# A nanobody against a DUF3297 family protein

The target is a DUF3297 family protein from Sphingomonadaceae.

Target sequence: MADKKPLPDRLSLDPRSPHFDNEVLQHGVGIRFNGKEKINVEEYCISEGWIRMAVGKSRDRHGNPMTIKMNGAVEPFYEGDEKGPGEDAEA

Starting nanobody, numbered sequentially along the chain: QVQLQESGGGLVQAGGSLRLSCAVSGITFENYYFYWYRQAPGKQRELVAIISTRLDTLYADSAKGRFTISRDNTKNTVYLQMDNLKPEDTAVYYCNALLLGGRYWGQGTQVTVSS

All structures and binding effects here are computed estimates and would need confirming by experiment.

## CDR1 and its neighbors in CDR2

Round 1 introduces Thr28Ile/Glu30Asp, a pair favored by the calculation, and the variant becomes the current lead. In CDR1, Thr28 only grazes target Gly56, whereas the more hydrophobic Ile28 rests against Gly56 and Lys57. Glu30 skims target Lys57 and Pro65, while the shorter Asp30 forms a salt bridge with target Arg59. Either change could account for the gain.

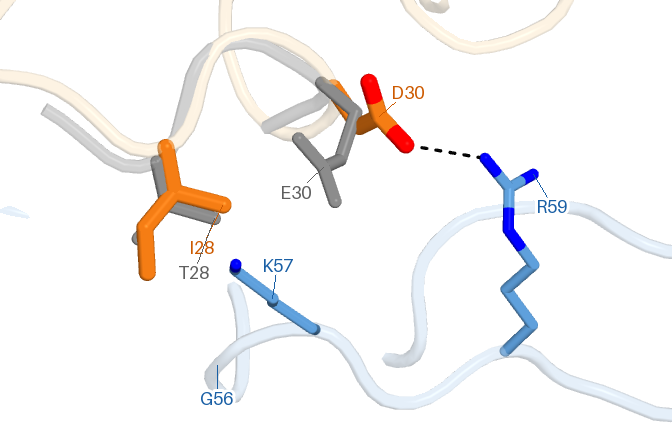
Thr28Ile/Glu30Asp beside target Gly56, Lys57 and Arg59, with old side chains gray, new ones orange and target residues blue. Each close-up shows one of several predicted models, with close polar atoms joined by dashes; the discussion ignores those that don't recur across predictions.

In round 2, Tyr33Glu/Arg54Val is strongly disfavored, and the lead stands. Tyr33 lies against target Leu13, Asp14, Pro15 and Glu42 and hydrogen-bonds to Glu42, while Arg54 in CDR2 touches target Asn64. The variant cannot be placed reliably on the target. Replacing an aromatic ring with a carboxylate beside acidic residues is a plausible cause, though the loss of Arg54 may also matter.

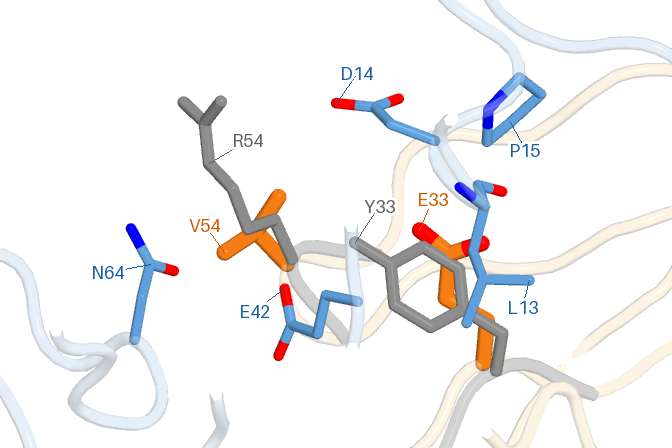
Tyr33Glu/Arg54Val laid onto the earlier pose, with target Leu13, Asp14, Pro15, Glu42 and Asn64.

Round 3 makes Tyr35Arg in CDR1, which is predicted to stabilize the complex and is carried forward. Tyr35 hydrogen-bonds to the backbone of target Leu13 and leans on Phe20; Arg35 instead hydrogen-bonds to target Asn22. Other contacts disappear: binder Tyr33 with target Pro15, binder Tyr37 with target Asn22, and binder Arg103 with the target Leu25 backbone. A long, flexible hydrogen-bond donor may suit Asn22, but the contacts alone do not explain the net gain.

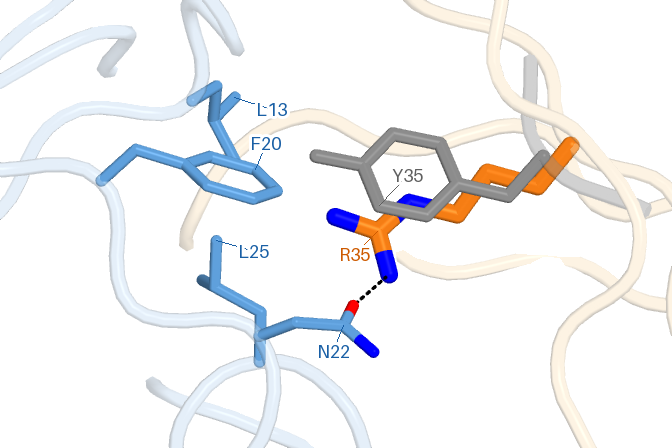
Tyr35Arg with target Leu13, Phe20, Asn22 and Leu25.

Tyr32Gly, in round 4, is heavily disfavored by the calculation and is dropped. Tyr32 makes only glancing contact with target Asn40 in the current lead, yet the glycine variant has no dependable binding mode. So small a contact hardly explains this. The ring may support the shape of CDR1, which glycine would make more flexible.

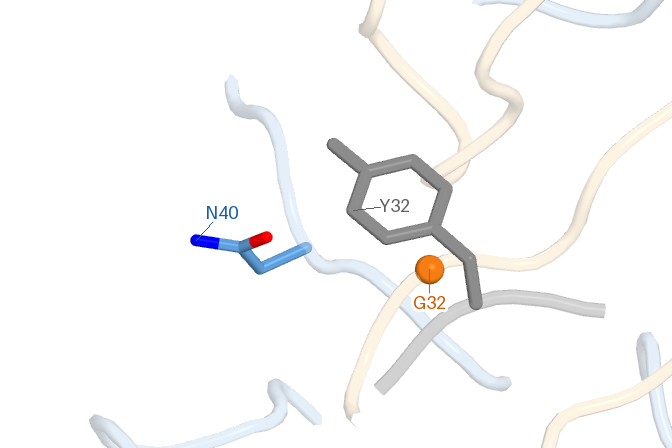
Tyr32Gly next to target Asn40.

## CDR3 and CDR1 along the target's strands

Round 5 tests Leu100Met in CDR3, and predicted stability is essentially unchanged, so leucine stays. Leu100 sits among target Leu13, Val29, Ile31, Val41 and Tyr44, with a backbone hydrogen bond to Val41. Met100 gives up Leu13, reaches target Leu11, Leu25, Glu42 and Glu43, and adds a backbone bond to Asn40. This hydrophobic patch seems to accept either aliphatic chain, and touching more residues brings no clear benefit.

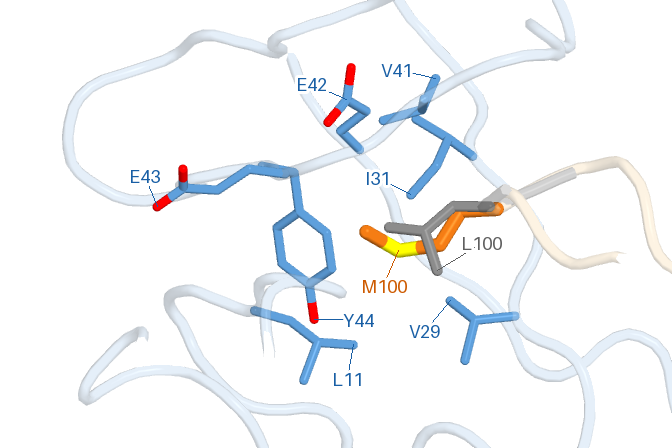
Leu100Met among target Leu11, Val29, Ile31, Val41, Glu42, Glu43 and Tyr44.

With Tyr32Val/Leu99His, round 6 is predicted to destabilize the complex severely, and neither mutation is kept. In the lead, Tyr32 brushes target Asn40 and Leu99 contacts target Leu13 and Asn40; the variant's placement is too uncertain to assign contacts. Polar histidine may be a poor partner for Leu13, but round 4 suggests that losing Tyr32 could be enough.

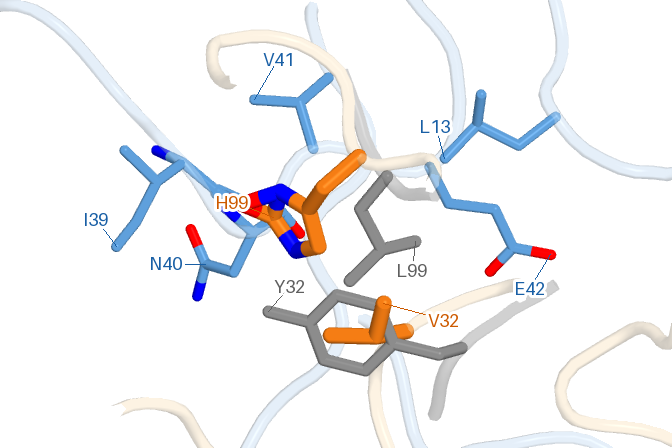
Tyr32Val/Leu99His with target Leu13, Ile39, Asn40, Val41 and Glu42.

## CDR1 and CDR2 against the target's loops

Round 7 brings Asp30Ser, which the calculation disfavors, so Asp30 remains. Serine still hydrogen-bonds to target Arg59 but cannot form the salt bridge. Binder Arg35 also loses its bond to target Asn22, and binder Leu99 its contact with target Leu13. The result suggests that a negative charge serves Arg59 better than a neutral hydroxyl.

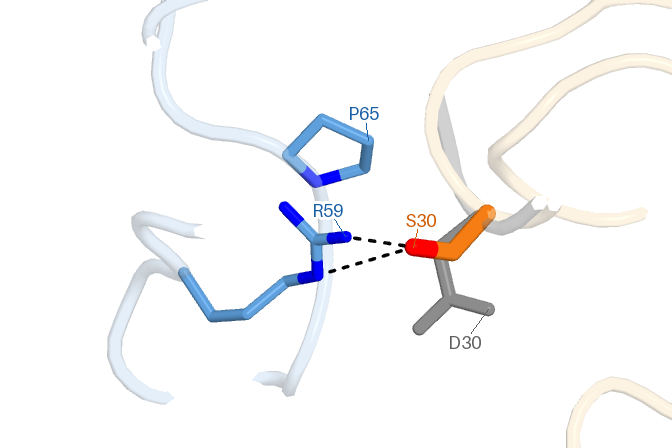
Asp30Ser with target Arg59 and Pro65.

Ile28Trp/Asp30Glu follows in round 8 and is strongly disfavored, leaving the lead in place. Trp28 contacts target Gly56 and Lys57 as isoleucine does, and Glu30 preserves the salt bridge to target Arg59. Framework Tyr94 gains a hydrogen bond to the target Pro85 backbone, while binder Arg35 loses its bond to target Asn22. These changes do not account for so large a penalty, although the extra bulk may shift the fit.

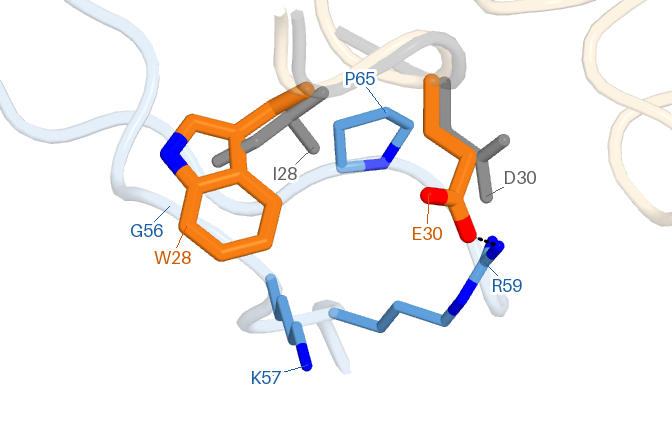
Ile28Trp/Asp30Glu with target Gly56, Lys57, Arg59 and Pro65.

In round 9, Ser52Asp in CDR2 is predicted to destabilize the complex greatly and is set aside. Ser52 lightly touches target Pro15, and with aspartate no trustworthy arrangement emerges. The added charge may be unwelcome near a target loop that carries Asp14 and already lies close to binder Asp56.

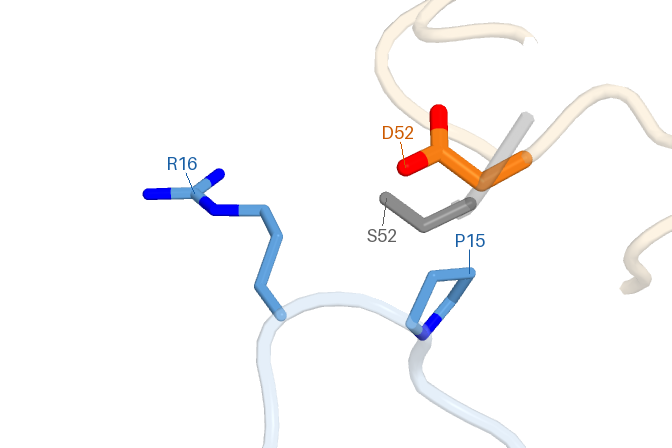
Ser52Asp near target Pro15 and Arg16.

## The glycines of CDR3

Round 10 tries Gly101Ser, which is sharply disfavored by the calculation and is not retained. Gly101 makes a backbone hydrogen bond with target Val29, whereas the serine variant cannot be docked with any certainty. Glycine allows close approach and unusual backbone angles, and either property could matter against this strand.

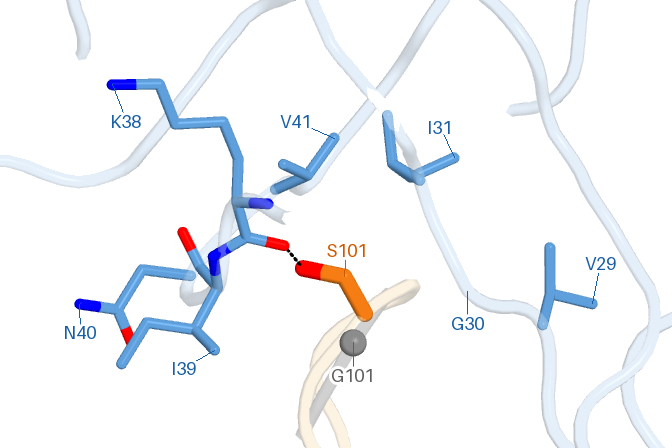
Gly101Ser with target Val29, Gly30, Ile31, Lys38, Ile39, Asn40 and Val41.

Round 11 tries Gly102Ser, which is favored by the calculation and joins the current lead. Gly102 has no persistent target contact, and Ser102 only skims target Ile39 and Asn40. Meanwhile binder Leu100 gains a backbone hydrogen bond with Asn40. Serine may help by steadying the loop, though Met100 made the same bond without a gain, so that bond is unlikely to be the whole explanation.

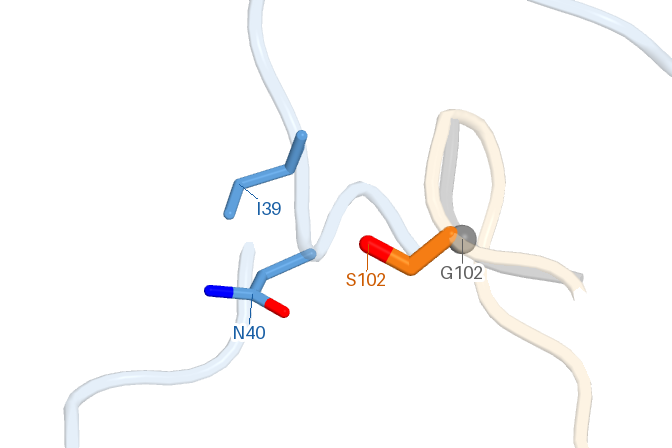
Gly102Ser beside target Ile39 and Asn40.

## Polar and aromatic contacts in CDR1 and CDR3

Round 12's Ile28Tyr/Asp30Tyr is predicted to destabilize the complex, and the lead is unchanged. Tyr28 keeps the contacts with target Gly56 and Lys57. Tyr30 lies against target Arg59 and Pro65 and hydrogen-bonds to the Gly63 backbone, but the salt bridge is gone. Lost charge pairing would fit round 7, although a ring at position 28 may share the blame.

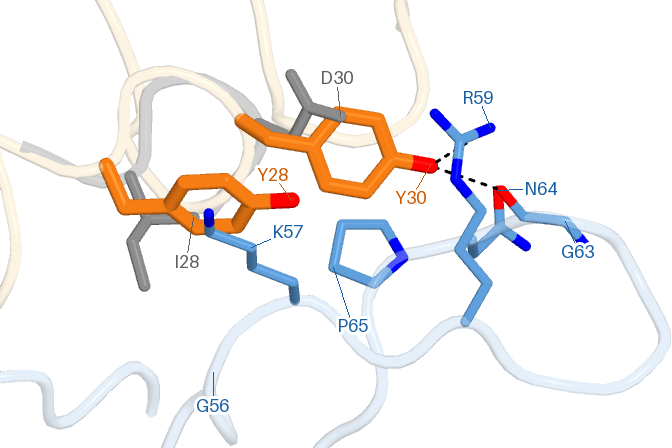
Ile28Tyr/Asp30Tyr with target Gly56, Lys57, Arg59, Gly63, Asn64 and Pro65.

The calculation disfavors Arg35Tyr/Arg103Asn in round 13, so both arginines stay. The restored Tyr35 loses the hydrogen bond to target Asn22 and sits only loosely by Leu13, Phe20, Asn22 and Leu25. Arg103 bonds to the target Gln26 backbone and rests on His27 and Gly28, while the shorter Asn103 just grazes Gly28 and Glu79. Binder Ser52 gains contact with target Pro15. Both arginines may contribute through their reach, but only position 35 has been tested alone.

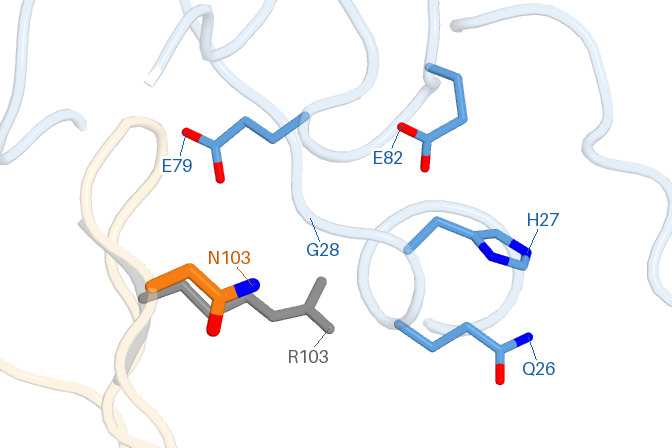
Arg103Asn with target Gln26, His27, Gly28, Glu79 and Glu82.

## The CDR3 tip and the CDR1 and CDR2 flanks

Round 14 repeats Gly101Ser, now beside Ser102; it is disfavored, less severely than before, and glycine stays. Ser101 keeps the backbone bond to target Val29, hydrogen-bonds to the backbones of target Ile31 and Lys38, and touches Ile39. However, binder Leu100 loses its backbone bond with target Asn40. Making room for the side chain may disturb the loop's alignment with the strands.

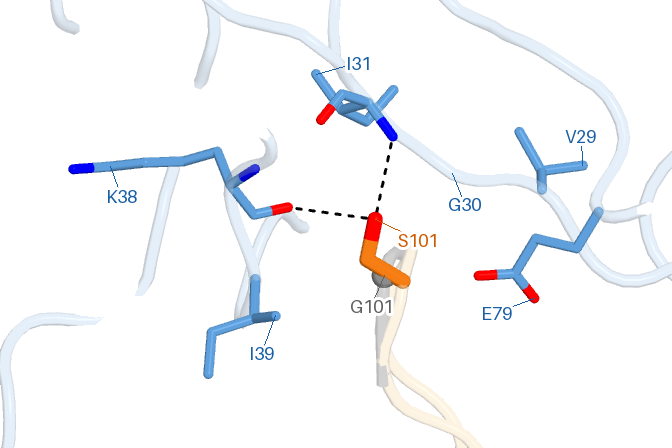
Gly101Ser with target Val29, Gly30, Ile31, Lys38, Ile39 and Glu79.

Asn31Glu/Leu100Tyr, in round 15, is predicted to be highly destabilizing and is discarded. In the lead, binder Asn31 rests on target Ala54 and hydrogen-bonds to the Gly56 backbone, while Leu100 occupies the hydrophobic patch. No reliable complex is modelled for the variant. Glutamate lacks asparagine's side-chain donor, and tyrosine may be too bulky for the patch, but the two effects cannot be separated.

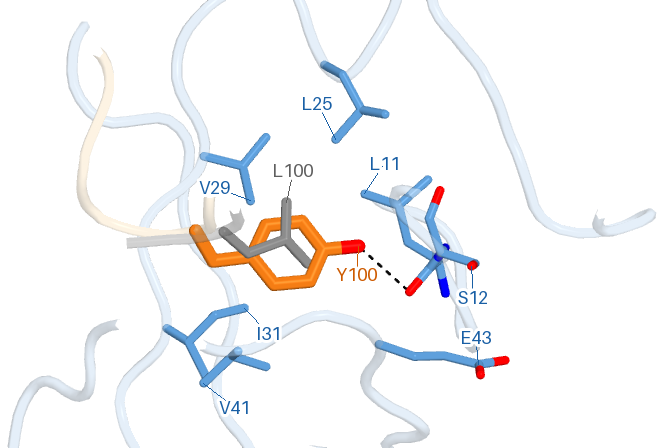
Leu100Tyr among target Leu11, Ser12, Leu25, Val29, Ile31, Val41 and Glu43.

Round 16 makes Arg54Glu, which is strongly disfavored and not adopted. Like arginine, Glu54 touches target Asn64, but it also places a negative charge near target Asp14. Repulsion is a likely contributor, and the loss of arginine's positive charge could matter both here and in round 2.

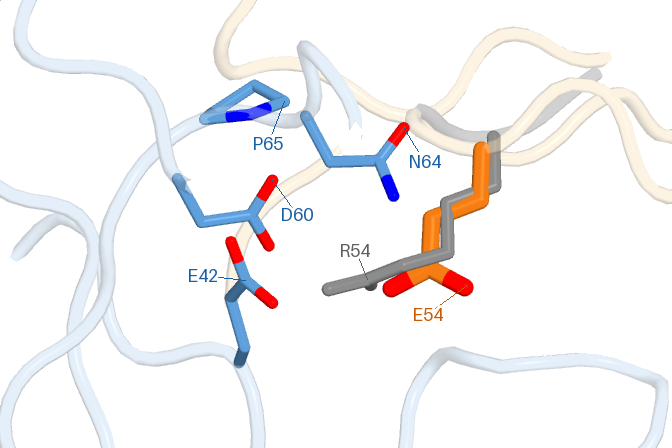
Arg54Glu with target Glu42, Asp60, Asn64 and Pro65.

In round 17, Gly101Tyr is predicted to destabilize the complex greatly, so the lead holds. Tyr101 retains the backbone bond to target Val29, contacts Gly30, Ile39, Phe77 and Glu79, and hydrogen-bonds to Glu37. Binder Leu100 gains contact with target Leu11 and a backbone bond to Val29 but loses its bond to Asn40. Binder Tyr33 loses its hydrogen bond to target Glu42, and binder Arg103 leaves target Gly28. As with serine, a side chain here seems to cost more in overall fit than it adds locally.

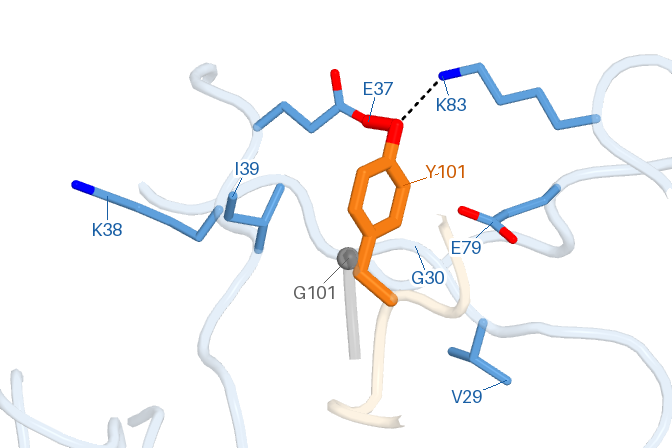
Gly101Tyr with target Val29, Gly30, Glu37, Lys38, Ile39, Glu79 and Lys83.

## What this target wants from a binder

The best design carries Thr28Ile/Glu30Asp/Tyr35Arg/Gly102Ser and is predicted to form a far more stable complex than the starting nanobody.

Final sequence: QVQLQESGGGLVQAGGSLRLSCAVSGIIFDNYYFRWYRQAPGKQRELVAIISTRLDTLYADSAKGRFTISRDNTKNTVYLQMDNLKPEDTAVYYCNALLLGSRYWGQGTQVTVSS

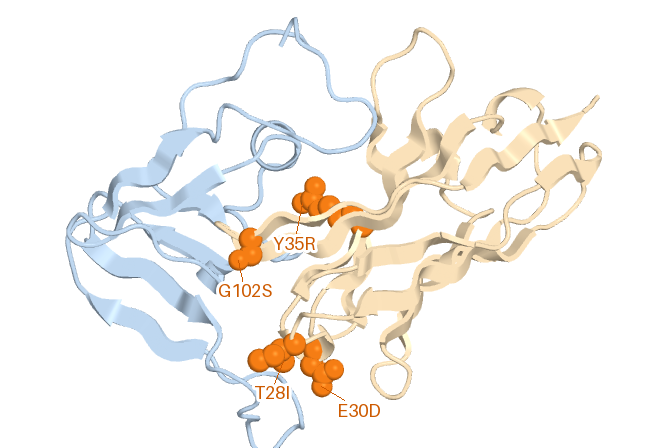
The final complex, with the target pale blue, the binder pale orange and side chains that differ from the start as orange spheres.

The predictions favor a CDR3 that pairs its backbone with target Val29, Asn40 and Val41. That segment does best with leucine or methionine at 100 for the hydrophobic patch, glycine at 101 and serine at 102. Beside it, binder Leu98, Leu99 and Tyr33 cover target Leu13, and Arg103 reaches the target Gln26 backbone.

In CDR1, the favored set is Ile28 against target Gly56 and Lys57, Asp30 opposite target Arg59, and Arg35 reaching target Asn22, with Asn31, Tyr32 and Tyr33 retained. CDR2 fares best with Ser52 and Arg54 intact. Its Asp56 salt bridge to target Arg16, like the framework contacts with target Gly84 to Gly86, appears in the model but is untested.

The calculations argue against new acidic residues near target Asp14, removal of the ring at binder position 32, and either side chain tried at 101. Aromatics at 28, 30 and 100 also fare poorly, though only tested in pairs. Extra contacts alone do not reliably improve predicted binding to this target.